Researcher: The starting design is a 78-residue minibinder: QDKDDDKIYRRSFEFKGIKFTRINVQGFAFLFVLKGDEIEKIFFIPNVTDEIFEIYEERIKKNKGNLTEETILKLLKN

Its target is a winged helix-turn-helix domain-containing protein from Clostridia: MRRKTIDTIPVLSDAMKSILSAFSKSRSLPSGLVKRASIVLLASQGELNQNIASQVGLHYNNVSTWRSRFLAALPALRKVETDAPEKLEDEIRTVLTDKKRPGAPSVFTPDQIMRIINLACSNPDDFGYEVSQWSLPLLVAEIKKQGIAEQISVKSVSRFLKMR

How do they fit together?

Modeller: All structures and mutation effects here are inferred from computed predictions, not measured. The binder's strands lay I23, V25, F32 and L34 against a largely nonpolar target patch that includes I117, C121, L136 and L161. Binder loop residues D6 and I8 form backbone hydrogen bonds with the target's L136 and W134, while binder R10 bonds to the target backbone at S122 and S132.

Researcher: Binder loop residue I42 rests against the target's M114 and I117. Would you expect I42→S to destabilise the complex?

Modeller: Yes, it is likely much less stable, so the starting design remains the incumbent, the best so far. No reliable pose emerges. Serine may give up nonpolar contact that this particular design depends on.

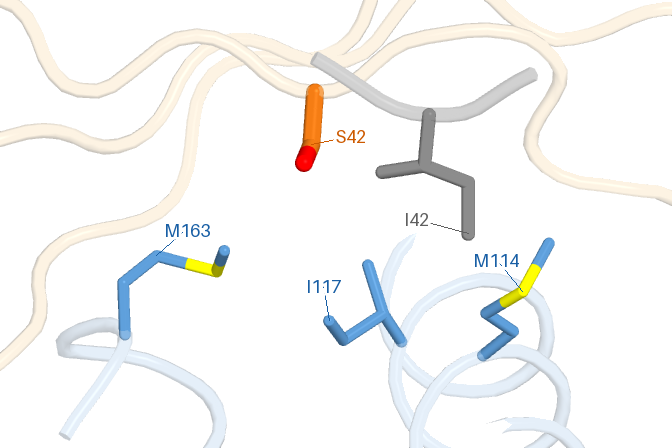
I42→S overlaid on the earlier pose, with the old side chain gray, the new one orange, and target residues M114, I117 and M163 blue. These views use one predicted model apiece and draw its polar contacts as dashes; some don't hold up in repeat predictions, and the text doesn't count them.

Researcher: Binder K19 hydrogen-bonds to the target's C121 backbone, and binder F44 touches target M163. If I drop the design pairing K19→S with F44→I, would I miss a better binder?

Modeller: No, drop it; predicted binding declines sharply. The binder has no dependable placement. Losing the bond, the aromatic ring or both could be responsible.

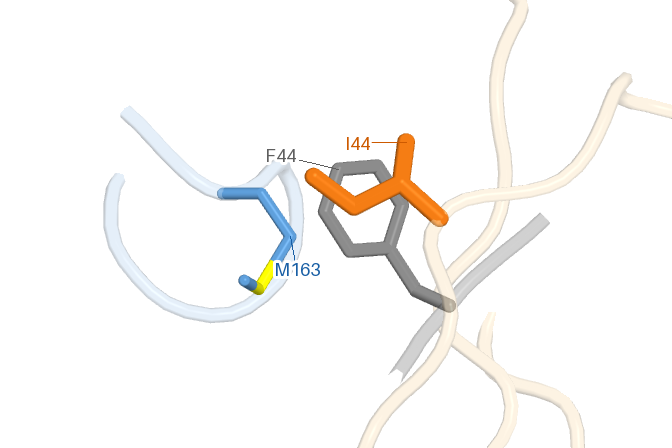
F44→I overlaid on the earlier pose, beside target M163.

Researcher: F30, on the binder's third strand, leans on target K162. How does F30→N alter recognition?

Modeller: Predicted recognition improves, and this design becomes the incumbent. N30 hydrogen-bonds to the target backbone at L161 and K162, and binder F28 gains contact with target R164. A small amide probably suits these exposed backbone groups better than a ring does.

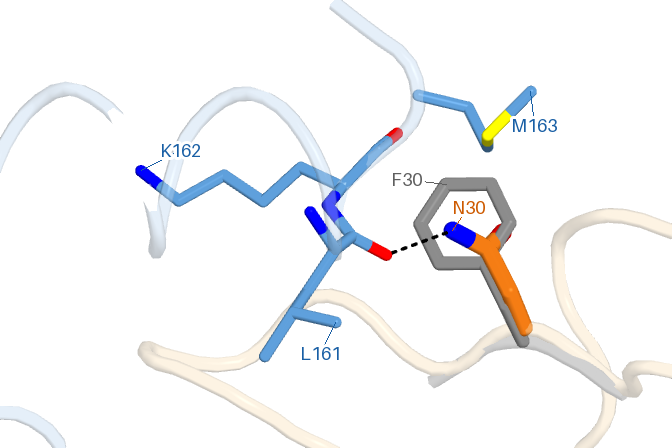
F30→N with target L161, K162 and M163.

Researcher: V25, on the binder's second strand, contacts the target's L136 and L161. How does binding shift, if at all, with V25→E?

Modeller: It is predicted to shift downward, so valine stays. E25 forms a hydrogen bond with target S158 and a salt bridge with K162, but these apparently fail to compensate for the lost packing against the leucines.

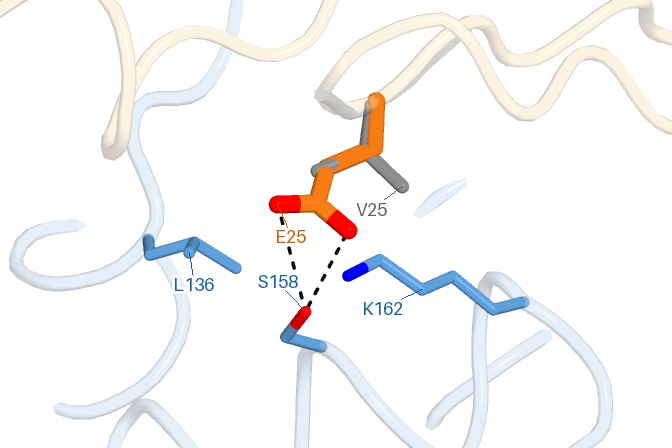
V25→E with target L136, S158 and K162, the old binder overlaid on the new pose.

Researcher: Binder loop residues K7 and E40 only graze the target's W134 and M114, respectively. Does K7→L with E40→L weaken or strengthen binding?

Modeller: Neither; predicted binding is steady, and the incumbent stands. L7 still only brushes W134, and L40 has no lasting target contact. Some contacts shift elsewhere, but both leucines probably lie too far out to bury useful surface.

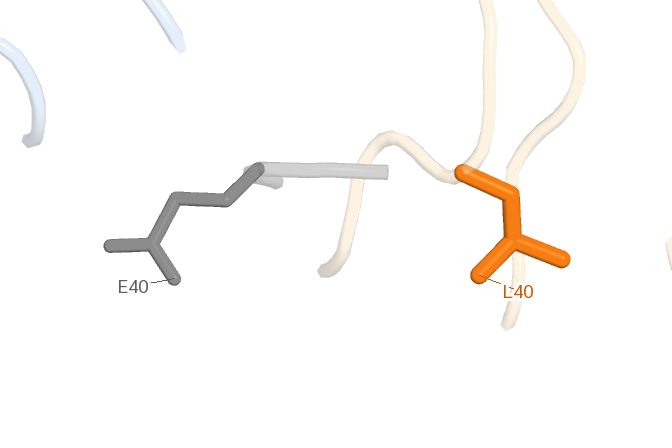
E40→L, the old binder overlaid on the new pose, with no target residue near enough to draw.

Researcher: Binder I23, on the second strand, sits against the target's A120, C121 and L161, while F44 meets target M163. Up, down or flat: binding after I23→R with F44→L?

Modeller: Far down in the prediction, so neither is kept. No convincing pose remains. Placing arginine's charge in a nonpolar patch is a plausible cause, though the binder's loss of F44 may also matter.

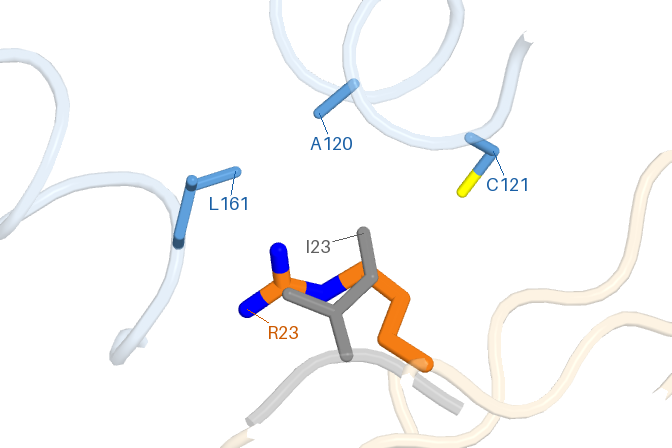
I23→R with target A120, C121 and L161.

Researcher: Binder D6 pairs its backbone with target L136 and touches P137. Would you expect D6→N to destabilise the complex?

Modeller: No, stability likely stays about the same, and we keep D6. Asparagine preserves both contacts, presumably because a backbone hydrogen bond needs no side-chain charge.

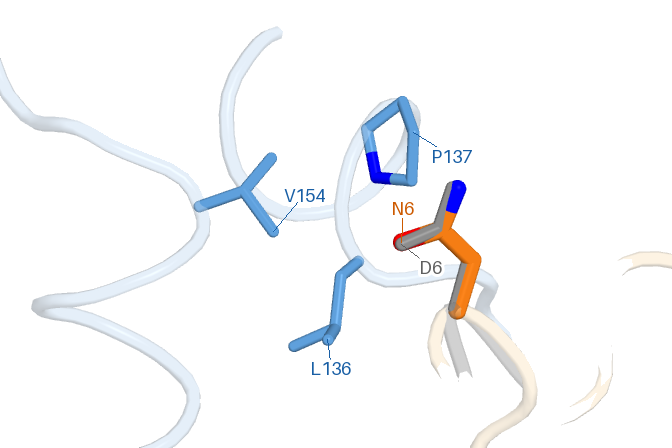
D6→N with target L136, P137 and V154.

Researcher: Binder N30 bonds to the target backbone at L161 and K162. I'm tempted to drop N30→V from the panel. Would I miss a better binder?

Modeller: No, expected binding falls steeply, so asparagine stays. The pose becomes uncertain. Valine offers neither asparagine's hydrogen bonds nor the original phenylalanine's broad surface, which may explain the fall.

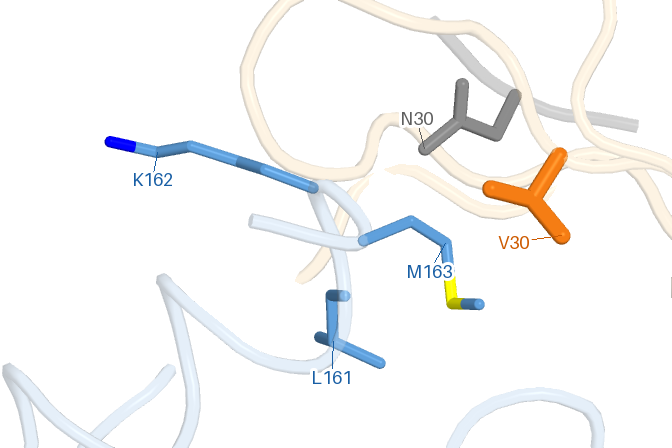
N30→V overlaid on the earlier pose, with target L161, K162 and M163.

Researcher: On the binder's third strand, F28 touches target K162 and R164, and F32 covers target I117, C121, L161 and M163. How does F28→V with F32→W alter recognition?

Modeller: Modelled recognition is essentially unchanged, and neither is adopted. V28 retains only the K162 contact, while W32 reaches the same residues as phenylalanine. That patch seems to accommodate a larger aromatic ring.

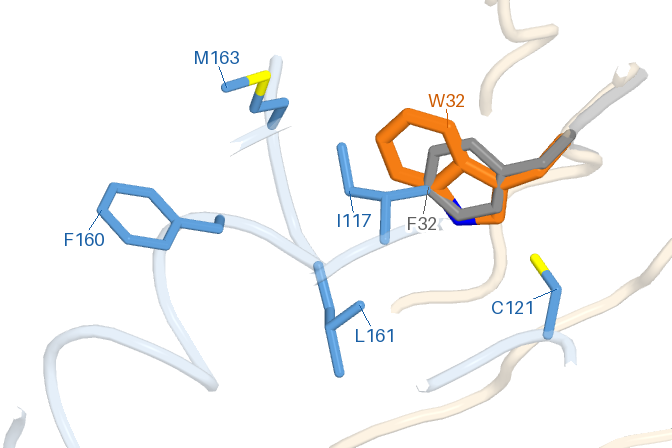
F32→W with target I117, C121, F160, L161 and M163.

Researcher: With binder F32 spanning that same patch, how does binding shift with F32→V alone?

Modeller: The prediction shifts downward, so phenylalanine stays. V32 still touches target I117 and C121 but loses L161 and M163, and neighbouring binder residues lose some contacts too. Valine is probably too short to bridge the patch.

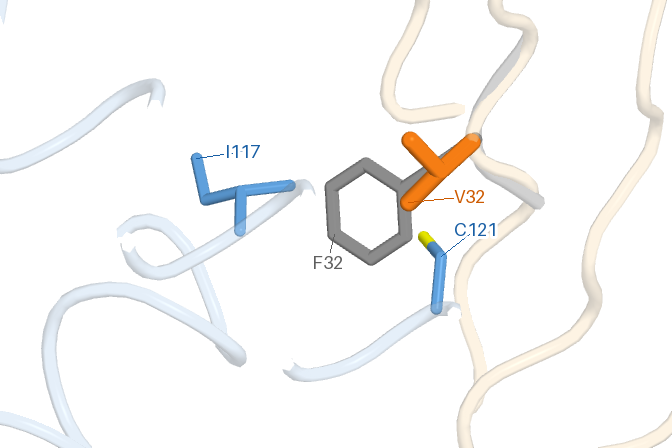
F32→V with target I117 and C121, the old binder overlaid on the new pose.

Researcher: Binder V25 meets target L136 and L161, and binder F28 meets target K162 and R164. Does V25→L with F28→E weaken or strengthen binding?

Modeller: Neither; computed binding holds steady, as does the incumbent. L25 adds contact with target S158 and K162, and E28 forms salt bridges with K162 and R164. However, binder I23 loses some packing and N30 loses its bond to target L161, so gains and losses may cancel.

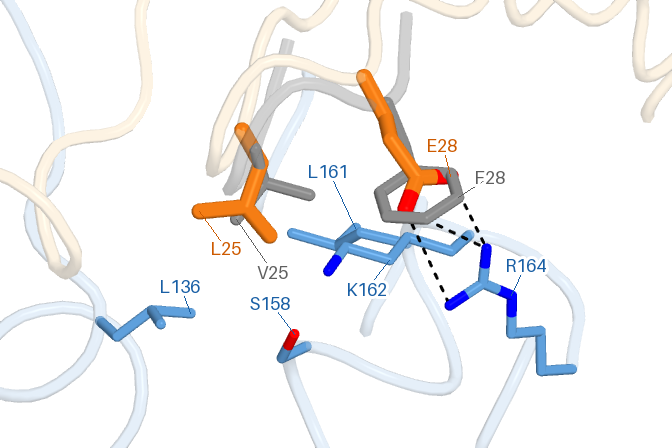
V25→L and F28→E with target L136, S158, L161, K162 and R164.

Researcher: Binder D6 contacts target L136 and P137, and F28 again starts against target K162 and R164. Up, down or flat after D6→Q with F28→R?

Modeller: Flat, as predicted binding goes, so neither carries forward. Q6 keeps the same contacts, and R28 lies against K162 despite the like charge of R164 nearby. Since glutamate is also tolerated, charge at binder position 28 seems to matter little.

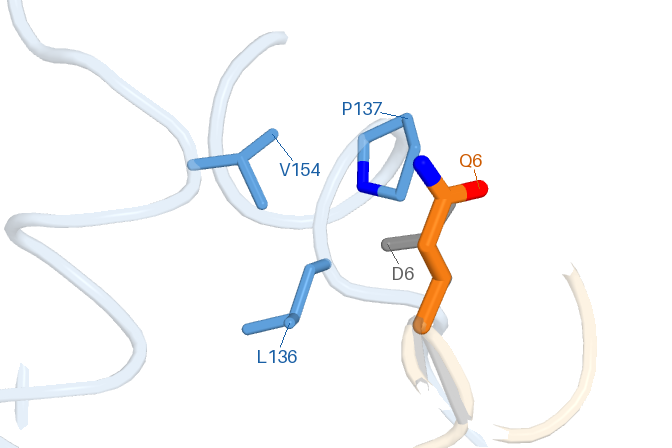
D6→Q with target L136, P137 and V154.

Researcher: Binder V25 touches target L136 and L161, and binder I42 touches target M114 and I117. Would you expect V25→L with I42→S to destabilise the complex?

Modeller: No, it is likely stabilised, and both mutations join N30 in the new incumbent. L25 reaches target L136, S158, L161 and K162, while S42 keeps only M114. Binder Q26 and G36 gain hydrogen bonds to target S158 and N118, respectively. Perhaps N30 and L25 anchor the binder enough to accommodate the serine that fares so badly in the starting design. Neither new mutation appears alone on this background, so the credit belongs to the pair.

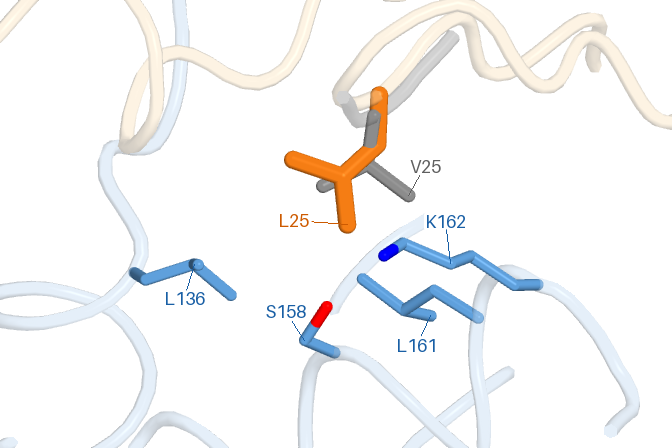
V25→L with target L136, S158, L161 and K162.

Researcher: Binder L34, on the third strand, contacts target M114, I117, N118 and C121. Binder loop residue I39 contacts target P110 and M114. Would dropping L34→A with I39→A mean missing a better binder?

Modeller: No, drop it; predicted binding declines. A34 has no consistent target contact, and A39 only skims M114. Alanines are probably too small to cover this target helix, though their separate effects are unknown.

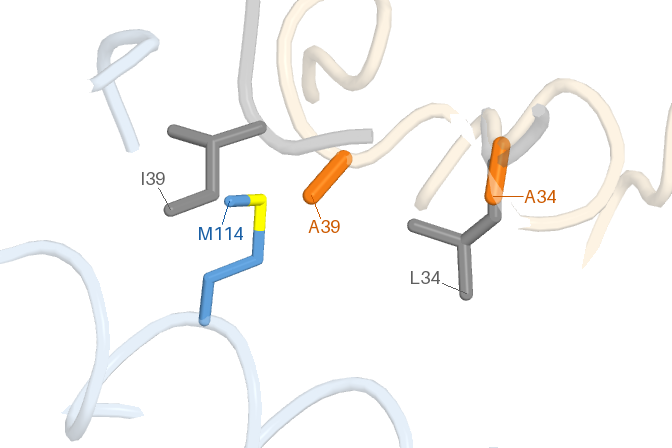
L34→A and I39→A with target M114, the old binder overlaid on the new pose.

Researcher: Binder K19 bonds to the target's C121 backbone, and L25 nestles among target L136, S158, L161 and K162. How does K19→G with L25→D alter recognition?

Modeller: Predicted recognition worsens greatly, and the incumbent stands. The binder sits differently, with G19 making no stable contact and D25 forming a salt bridge and a backbone hydrogen bond with target R164. Aspartate probably suits the leucine patch poorly, and glycine may also loosen the strand.

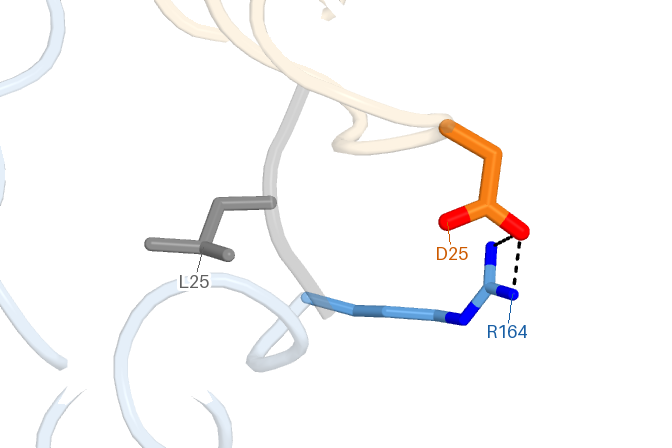
L25→D with target R164, the old binder overlaid on the new pose.

Researcher: Which design is best overall?

Modeller: The one carrying V25→L, F30→N and I42→S, predicted to bind far better than the start and in a well-defined pose: QDKDDDKIYRRSFEFKGIKFTRINLQGFANLFVLKGDEIEKSFFIPNVTDEIFEIYEERIKKNKGNLTEETILKLLKN

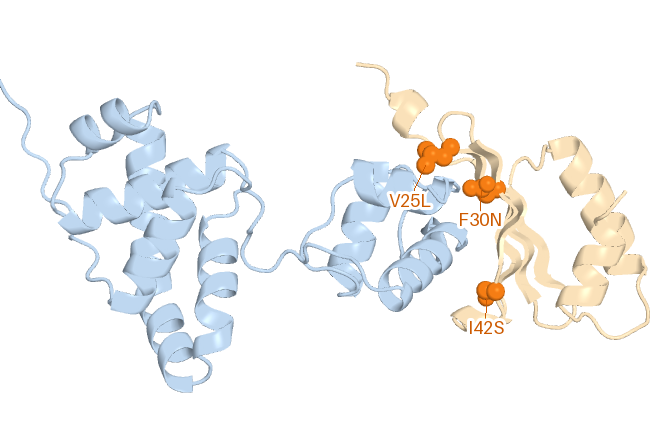
The final complex, with the target pale blue, the binder pale orange and the side chains that differ from the start as orange spheres.

Researcher: What does this target want from a binder?

Modeller: The predictions favour a nonpolar core with well-placed hydrogen bonds around it. On the binder, that means a large aromatic at 32, an aliphatic side chain such as leucine at 25, and asparagine at 30 to meet the target backbone. Paired mutations suggest, less directly, keeping K19, the aliphatic I23, L34 and I39, and the aromatic F44. Binder I8 and R10 retain their hydrogen bonds but are untested. Positions 6, 7, 28 and 40 tolerate the substitutions tried, while serine at 42 is favoured only alongside L25 and N30.

The predictions argue against valine at 30 or 32, shrinking 34 and 39 together, and putting charge at 25 or probably 23. A new salt bridge appears to be a poor trade for nonpolar packing on this surface.